The target is the plasmid maintenance system killer protein, the toxin of a bacterial toxin-antitoxin pair.

Target sequence: MIRSFAEPETEHVWRGERSRKLPGDIQSTARRKLRQLNRTTKLQDLRVPAGNRLEQLKGFTPLRYSLRINDQWRITFHWSNGGADDVRIEDYHRG

The starting design is a 78-residue minibinder with this sequence: MKLYKIKVNAEFIDEKGNLIKKSATFPYEAEDLEYELILLSFVDYYPENIGDGKIAEKLYEKIISGKGKMNVEYILLQ

The predicted pose of the binder on its target:
Amino acid sequence: MIRSFAEPETEHVWRGERSRKLPGDIQSTARRKLRQLNRTTKLQDLRVPAGNRLEQLKGFTPLRYSLRINDQWRITFHWSNGGADDVRIEDYHRG
Amino acid sequence: MKLYKIKVNAEFIDEKGNLIKKSATFPYEAEDLEYELILLSFVDYYPENIGDGKIAEKLYEKIISGKGKMNVEYILLQ
Repeated sequence: MIRSFAEPETEHVWRGERSRKLPGDIQSTARRKLRQLNRTTKLQDLRVPAGNRLEQLKGFTPLRYSLRINDQWRITFHWSNGGADDVRIEDYHRG
Repeated sequence: MKLYKIKVNAEFIDEKGNLIKKSATFPYEAEDLEYELILLSFVDYYPENIGDGKIAEKLYEKIISGKGKMNVEYILLQ
């Protein structure tokens, strides 16, 4: 389940409110994937659908993961004890 | 993990009374066949981001609330 959001824009999308700072064309898809994130208690279940491209991001403590929205946008979150913290919709960057 | 070929046929009635039908066949890799995960995979693979994001959202909500129908056929590939 989702326990916290890292920023207000992600929470706006979660609530069904339109975000002014995020592309309008990704917000429906992002909300669906956030619903999946909120309903799951097992991290490995997020590997389905395969388009989620679940991956662990390197260098984070606690561990942080990524779900794909499209080629440019992802949902990232920390995962522990069956829940997600600091959930954020963000663009893909090479770091 | 098991690999399936899944065919989904789904339908709902929109707020204007129109019958909306959507269908897709797609690969599905999962440990188990769970109805909600299949629905999420279907919505994710449906012609997805091209102005139809709102229809995919409505389809999901209608089916999960019991106000739509989803028929699933599958073949285990591995």

The site on the target takes in a helical stretch from Asp25 to Arg39, a short segment from Val48 to Gly51, and a strand and loop from Arg68 to Asp71. All structures and outcomes here are computed predictions, and none was measured in an experiment. Each round makes a swap in the parent, meaning the best binder design so far, and is judged against it.

## Round 1

What happens when Asp44His replaces an acid in the binder's first helix?

Result: The swap is predicted to be damaging, and the parent stays. Neither design can be placed reliably on the target, so no particular contact explains the cost of trading a carboxylate for an imidazole ring.

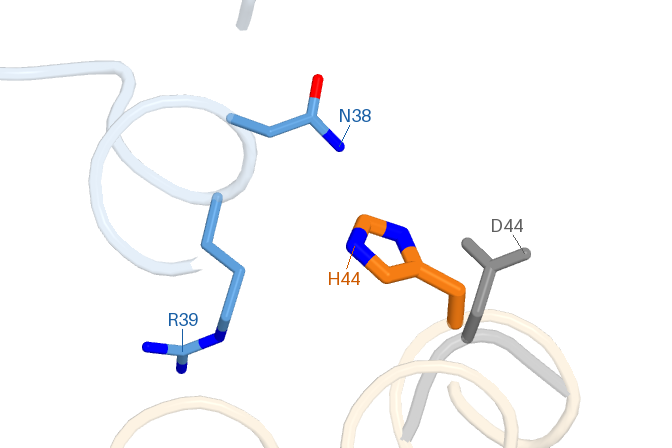
Asp44His is shown near target Asn38 and Arg39, with the old binder laid onto the new pose, the old side chain gray, the new one orange and target residues blue. Each close-up shows one of several predicted models, with close polar atoms joined by dashes; the description keeps to bonds found in a majority of the models.

## Round 2

How does Leu37Val, also in the first helix, compare with the parent?

Result: It underperforms in silico and is dropped. The binding mode is uncertain before and after. Valine is shorter than leucine and less suited to a helix, and either property might contribute.

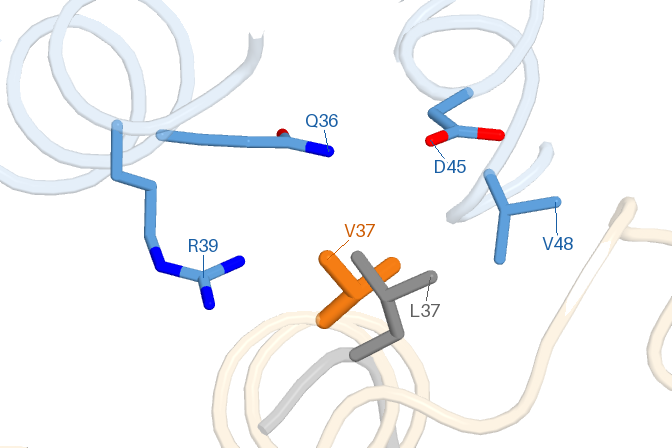
Leu37Val appears with target Gln36, Arg39, Asp45 and Val48.

## Round 3

Tyr60Phe removes a hydroxyl from the binder's second helix. What follows?

Result: The swap is tolerated, with about the same predicted binding, and is not kept. With no dependable docking for either design, the hydroxyl's role cannot be read.

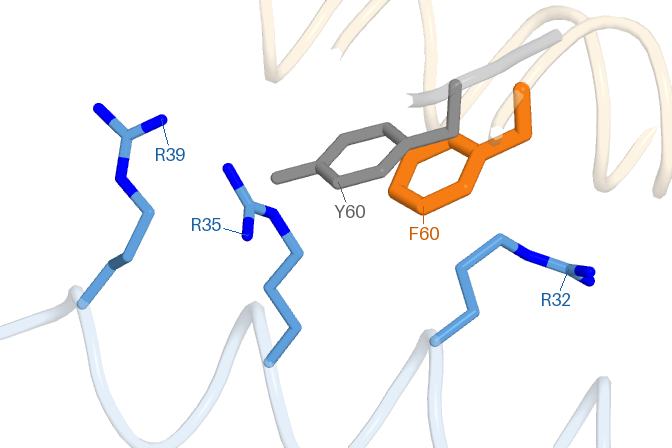
Tyr60Phe is drawn with target Arg32, Arg35 and Arg39.

## Round 4

What does Gly53Pro do in the second helix?

Result: The calculation is indifferent, so the parent stands. Proline restricts the backbone far more than glycine, yet the binder still has no settled position on the target.

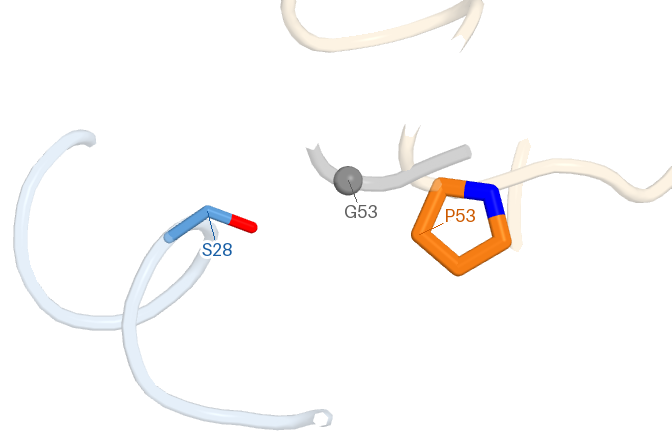
Gly53Pro is shown beside target Ser28.

## Round 5

How does Lys54Leu, a change from charged to hydrophobic in the second helix, fare?

Result: Predicted affinity is essentially unchanged, and the swap is left behind. Removing this positive charge does not produce a well-defined complex.

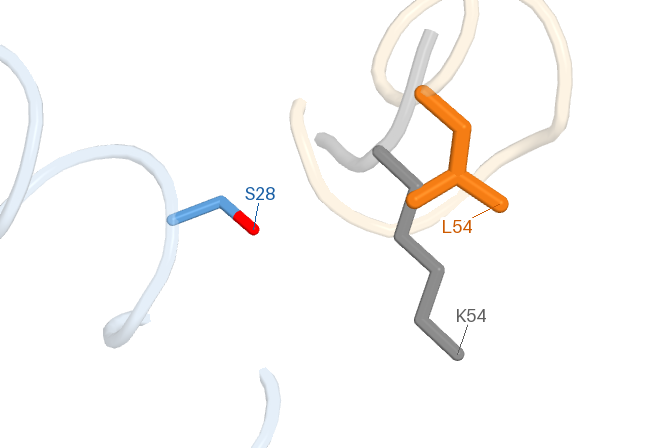
Lys54Leu appears with target Ser28.

## Round 6

Ala30Ile enlarges a side chain in the binder's second strand. What is the effect?

Result: The design is predicted to bind worse and is discarded. The extra bulk could disturb the binder's own fold, but there are no trustworthy contacts to supply an explanation.

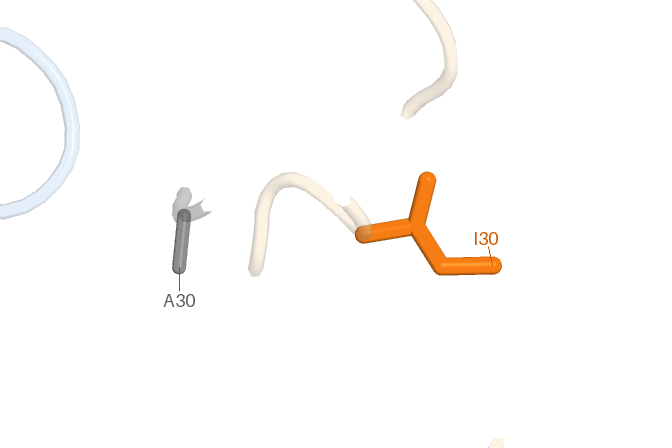
Ala30Ile is shown with the old binder laid onto the new pose and no target residue near enough to draw.

## Round 7

What comes of Asp44Ser, which puts a small, neutral, polar residue in the first helix?

Result: The calculation disfavors it, and the binder keeps Asp44. The placement remains unresolved, though the outcome suggests that polarity alone cannot stand in for the acid.

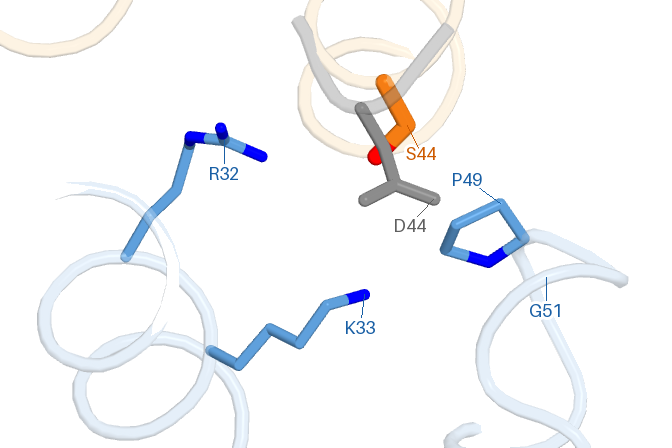
Asp44Ser is drawn with target Arg32, Lys33, Pro49 and Gly51.

## Round 8

How does the second helix take Lys54Ser?

Result: It is predicted to be tolerated, without a gain, and is not adopted. The docking is still uncertain. Since leucine and serine both match lysine, binder position 54 seems to matter little in this parent.

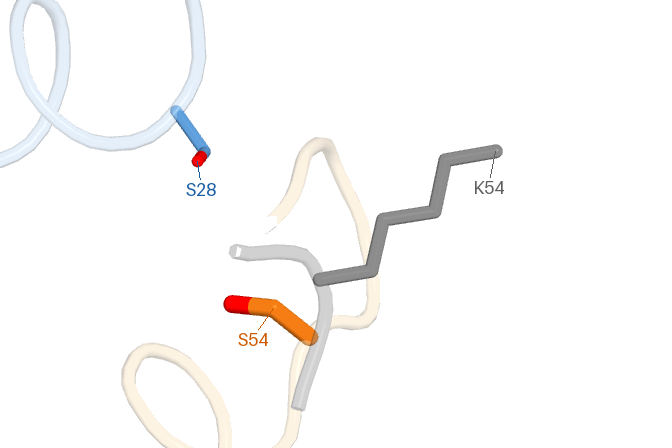
Lys54Ser is shown near target Ser28.

## Round 9

Asp44Val brings a branched hydrophobic residue to the first helix. How does it compare?

Result: Predicted affinity decreases, and the parent is retained. There is again no reliable interface to inspect. Histidine, serine and valine differ widely, so their shared loss of negative charge is a plausible cause.

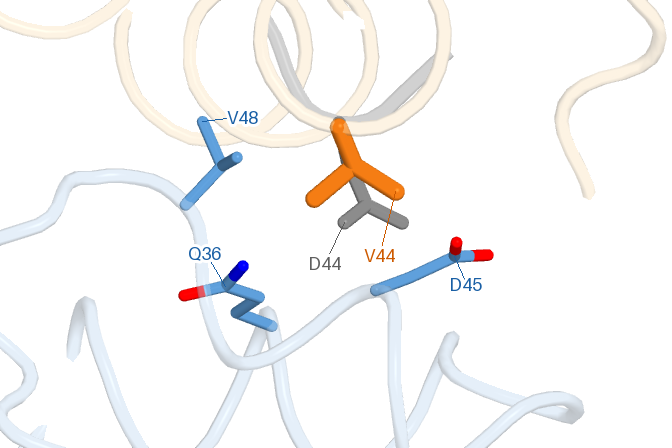
Asp44Val appears with target Gln36, Asp45 and Val48, with the old binder laid onto the new pose.

## Round 10

What does Tyr28Phe change in the binder's second strand?

Result: The design performs about like the parent in silico, and tyrosine stays. Keeping the ring while removing its hydroxyl leaves the binding mode undetermined.

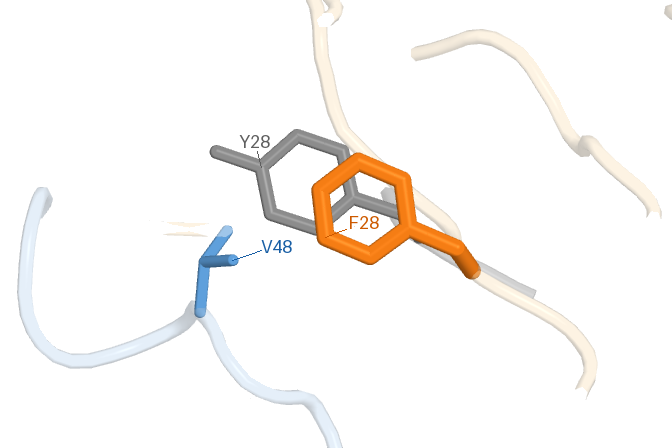
Tyr28Phe is drawn beside target Val48.

## Round 11

What happens when Asp44Glu lengthens the side chain by one carbon?

Result: This swap is tolerated in the calculation but offers no advantage, so it is not carried forward. The complex is still poorly defined. Glutamate is the only replacement tried here that holds level, which supports the inference that the charge matters.

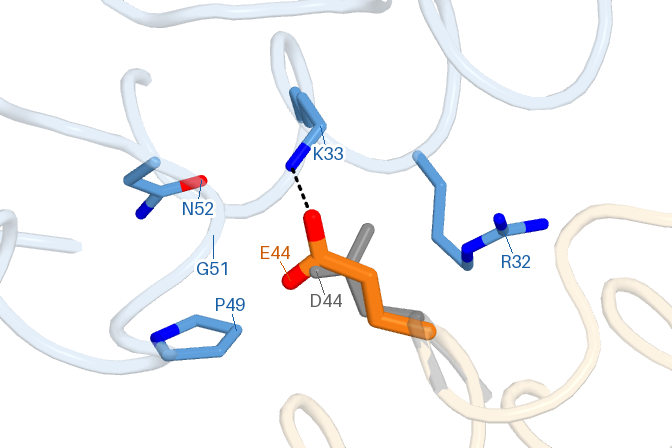
Asp44Glu is shown with target Arg32, Lys33, Pro49, Gly51 and Asn52.

## Round 12

Leu40Asn exchanges a hydrocarbon side chain in the first helix for an amide. How does the design fare?

Result: It is predicted to bind far better and becomes the parent. The binder now takes a well-defined position, in which its Asn40 hydrogen bonds to target Arg32 and rests against both that arginine and target Pro49.

Asparagine is close to leucine in size, but its amide oxygen can accept a hydrogen bond from arginine. That directional interaction probably helps fix the helix in one orientation.

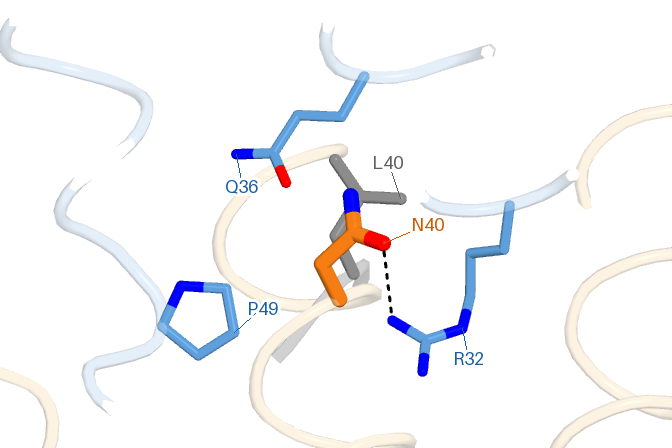
Leu40Asn appears with target Arg32, Gln36 and Pro49.

## Round 13

What does Tyr60Phe do in a parent that carries Asn40?

Result: The swap is predicted to be advantageous and joins the parent. Binder Tyr60 lies against target Arg32 and Arg35 and hydrogen bonds to the latter. Phenylalanine gives up that bond while keeping its ring against both arginines. Elsewhere, binder Glu36 gains close contact with target Arg35, and binder Leu37 with target Val48.

Removing the hydroxyl may let the first helix settle more snugly. The same swap is neutral in round 3, so its value appears to depend on the rest of the interface.

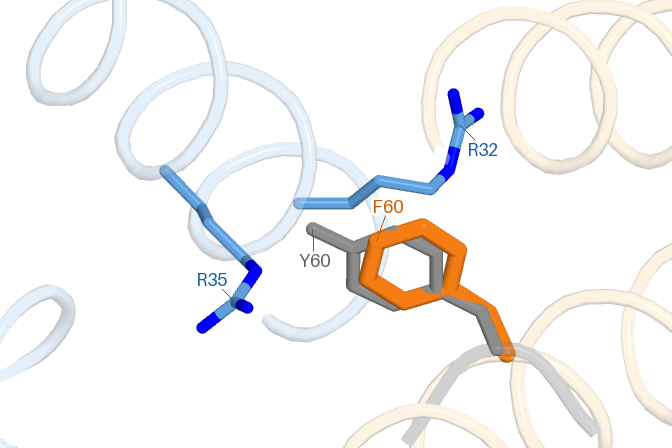
Tyr60Phe is drawn with target Arg32 and Arg35.

## Round 14

How does Asn40Tyr, which places an aromatic ring in the first helix, compare?

Result: Predicted affinity decreases sharply, and the binder keeps Asn40. Tyrosine still touches target Arg32 and Pro49 and also reaches Gln36, but the hydrogen bond to Arg32 disappears. Binder Tyr28 meets target Val48, while the packing of binder Glu36 with target Arg35 and of binder Leu37 with target Val48 is lost.

Taken with the starting leucine, this suggests that the position needs a compact side chain with a hydrogen bond acceptor at asparagine's reach.

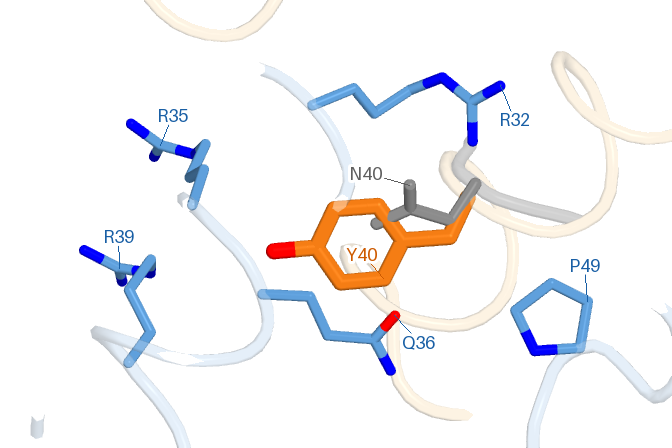
Asn40Tyr is shown among target Arg32, Arg35, Gln36, Arg39 and Pro49.

## Round 15

Ile75Glu puts an acid in the binder's third strand. What follows?

Result: The calculation strongly disfavors it, and the parent stays. Neither residue makes lasting contact with the target, so the interface does not explain the drop. Isoleucine suits strands and hydrophobic cores, and a charge in its place may destabilize the binder's fold.

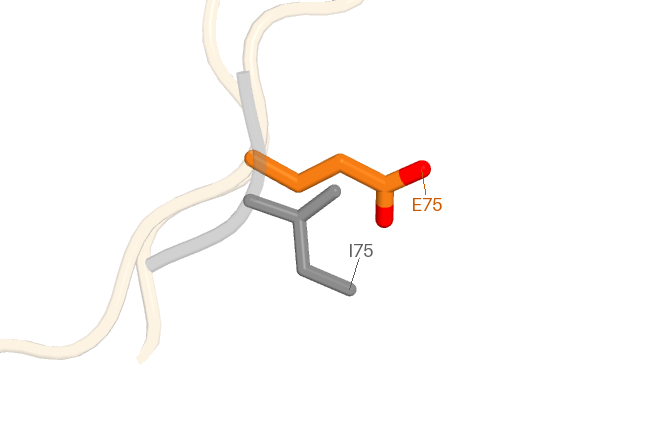
Ile75Glu is shown with no target residue close enough to draw.

## Round 16

What is the effect of Glu57Gln, an acid turned amide in the second helix?

Result: It is predicted to be highly damaging and is rejected. Binder Glu57 forms a salt bridge with target Arg32, hydrogen bonds to target Thr29, and fits against both of them and Ser28. Glutamine retains only the hydrogen bond and packing with Thr29.

Because the two side chains have nearly the same shape, the likely cause is the missing charge opposite the arginine.

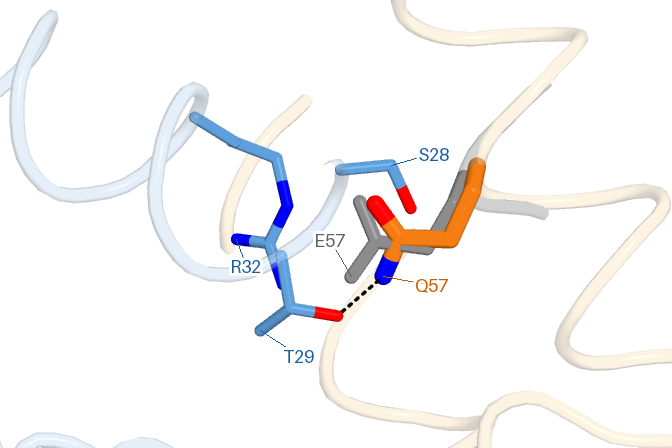
Glu57Gln appears with target Ser28, Thr29 and Arg32.

## Round 17

How does the first helix take Ser41Trp?

Result: The design underperforms in silico and is set aside. Binder Ser41 only grazes target Val48 and Pro49, whereas tryptophan presses against both. The added contact does not account for the decline, though the large indole may be awkward to accommodate beside this loop.

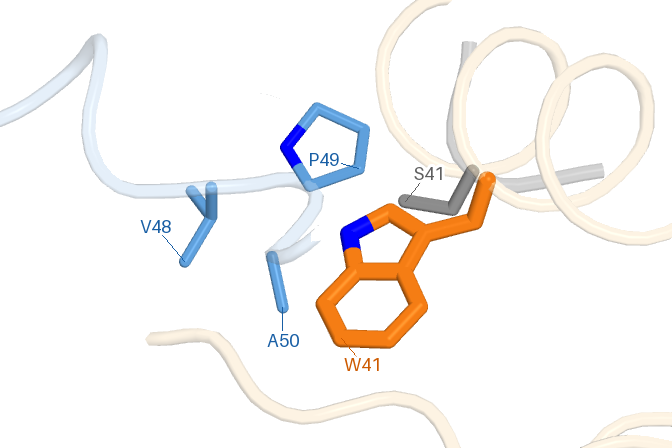
Ser41Trp is drawn with target Val48, Pro49 and Ala50.

## Round 18

What happens when Glu36Phe trades an acid for an aromatic ring in the first helix?

Result: The design is predicted to bind far worse, so the parent stands. Binder Glu36 lies along target Arg35 and Arg39 and forms salt bridges with them, while phenylalanine merely touches Arg39.

The binder also shifts. Its Asn40 loses both the hydrogen bond and the packing with target Arg32, and its Glu48 parts from target Asn70. New contacts from binder Tyr28, Leu37 and Asn40 to target Val48, Asp45 and Gln36, respectively, do not compensate. The salt bridges seem to help keep the wider interface aligned.

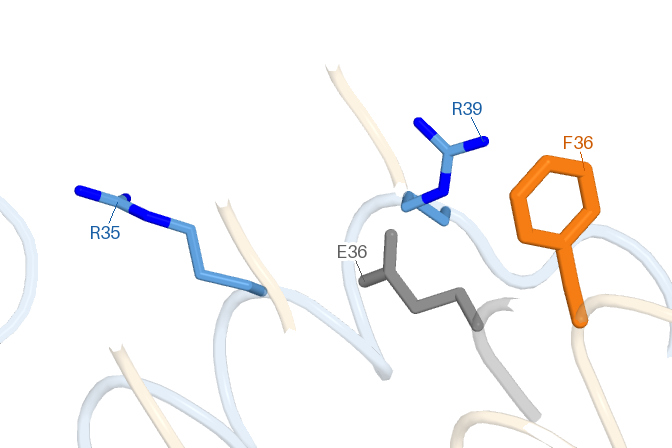
Glu36Phe is shown beside target Arg35 and Arg39.

## Round 19

How does Ser41Val, with a small branched side chain in the first helix, compare?

Result: The calculation favors it, and it becomes the parent. In place of serine's glancing contact with target Val48 and Pro49, valine sits against Pro49. Given the outcome with tryptophan, the likely benefit is a nonpolar group large enough to meet the proline ring without crowding the loop.

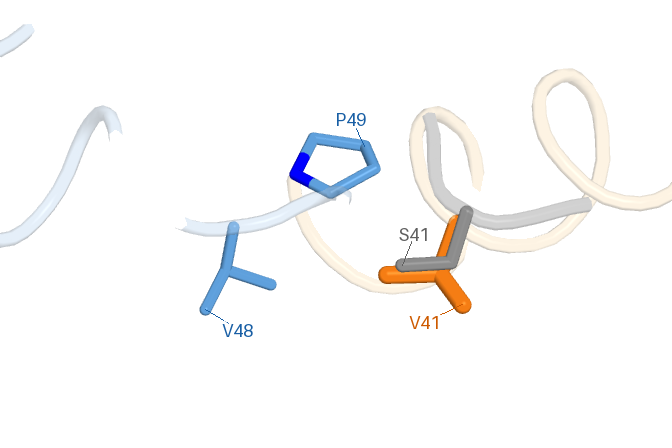
Ser41Val appears with target Val48 and Pro49.

## The best design

The best design carries Leu40Asn + Ser41Val + Tyr60Phe. It is predicted to bind far better than the start, with a confidently modelled interface.

Final sequence: MKLYKIKVNAEFIDEKGNLIKKSATFPYEAEDLEYELILNVFVDYYPENIGDGKIAEKLFEKIISGKGKMNVEYILLQ

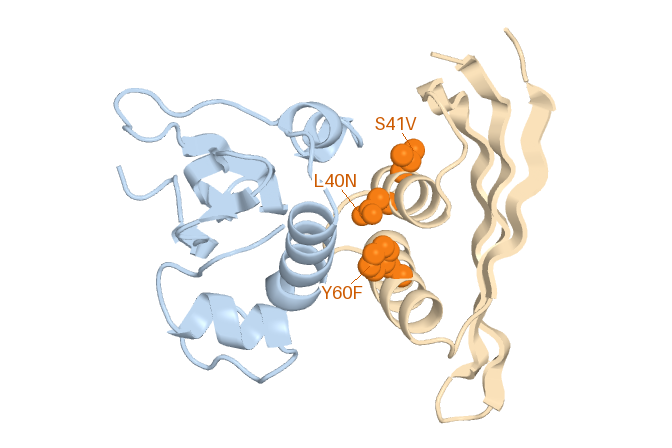
The whole final complex is shown with the target pale blue, the binder pale orange and the side chains that differ from the start as orange spheres.

## What this target wants

The predictions favor a binder that meets the target's arginine-rich helix with well-placed acids and a short amide. Binder Glu36 pairs with target Arg35 and Arg39, while binder Glu57 and Asn40 converge on target Arg32 through a salt bridge and a hydrogen bond. With Asn40 present, phenylalanine is preferred to tyrosine at binder position 60, against target Arg32 and Arg35. At binder position 41, a small hydrophobic side chain suits target Pro49.

An acid is also favored at binder position 44, although this is tested only in the starting design. In the final model, that aspartate touches target Pro49 and hydrogen bonds to the backbone of target Gly51. Binder Leu37, preferred to valine in the starting design, covers target Val48. Other modelled contacts go untested: binder Glu48 and Glu61 form salt bridges with target Arg68 and Arg31, and binder Val43 and Ile64 lean on target Arg32 and Arg35, respectively.

The predictions argue against removing the negative charge at binder positions 36, 44 or 57, putting leucine or tyrosine at 40, putting a residue as large as tryptophan at 41, or replacing Ile75 with an acid, even though it makes no steady contact with the target.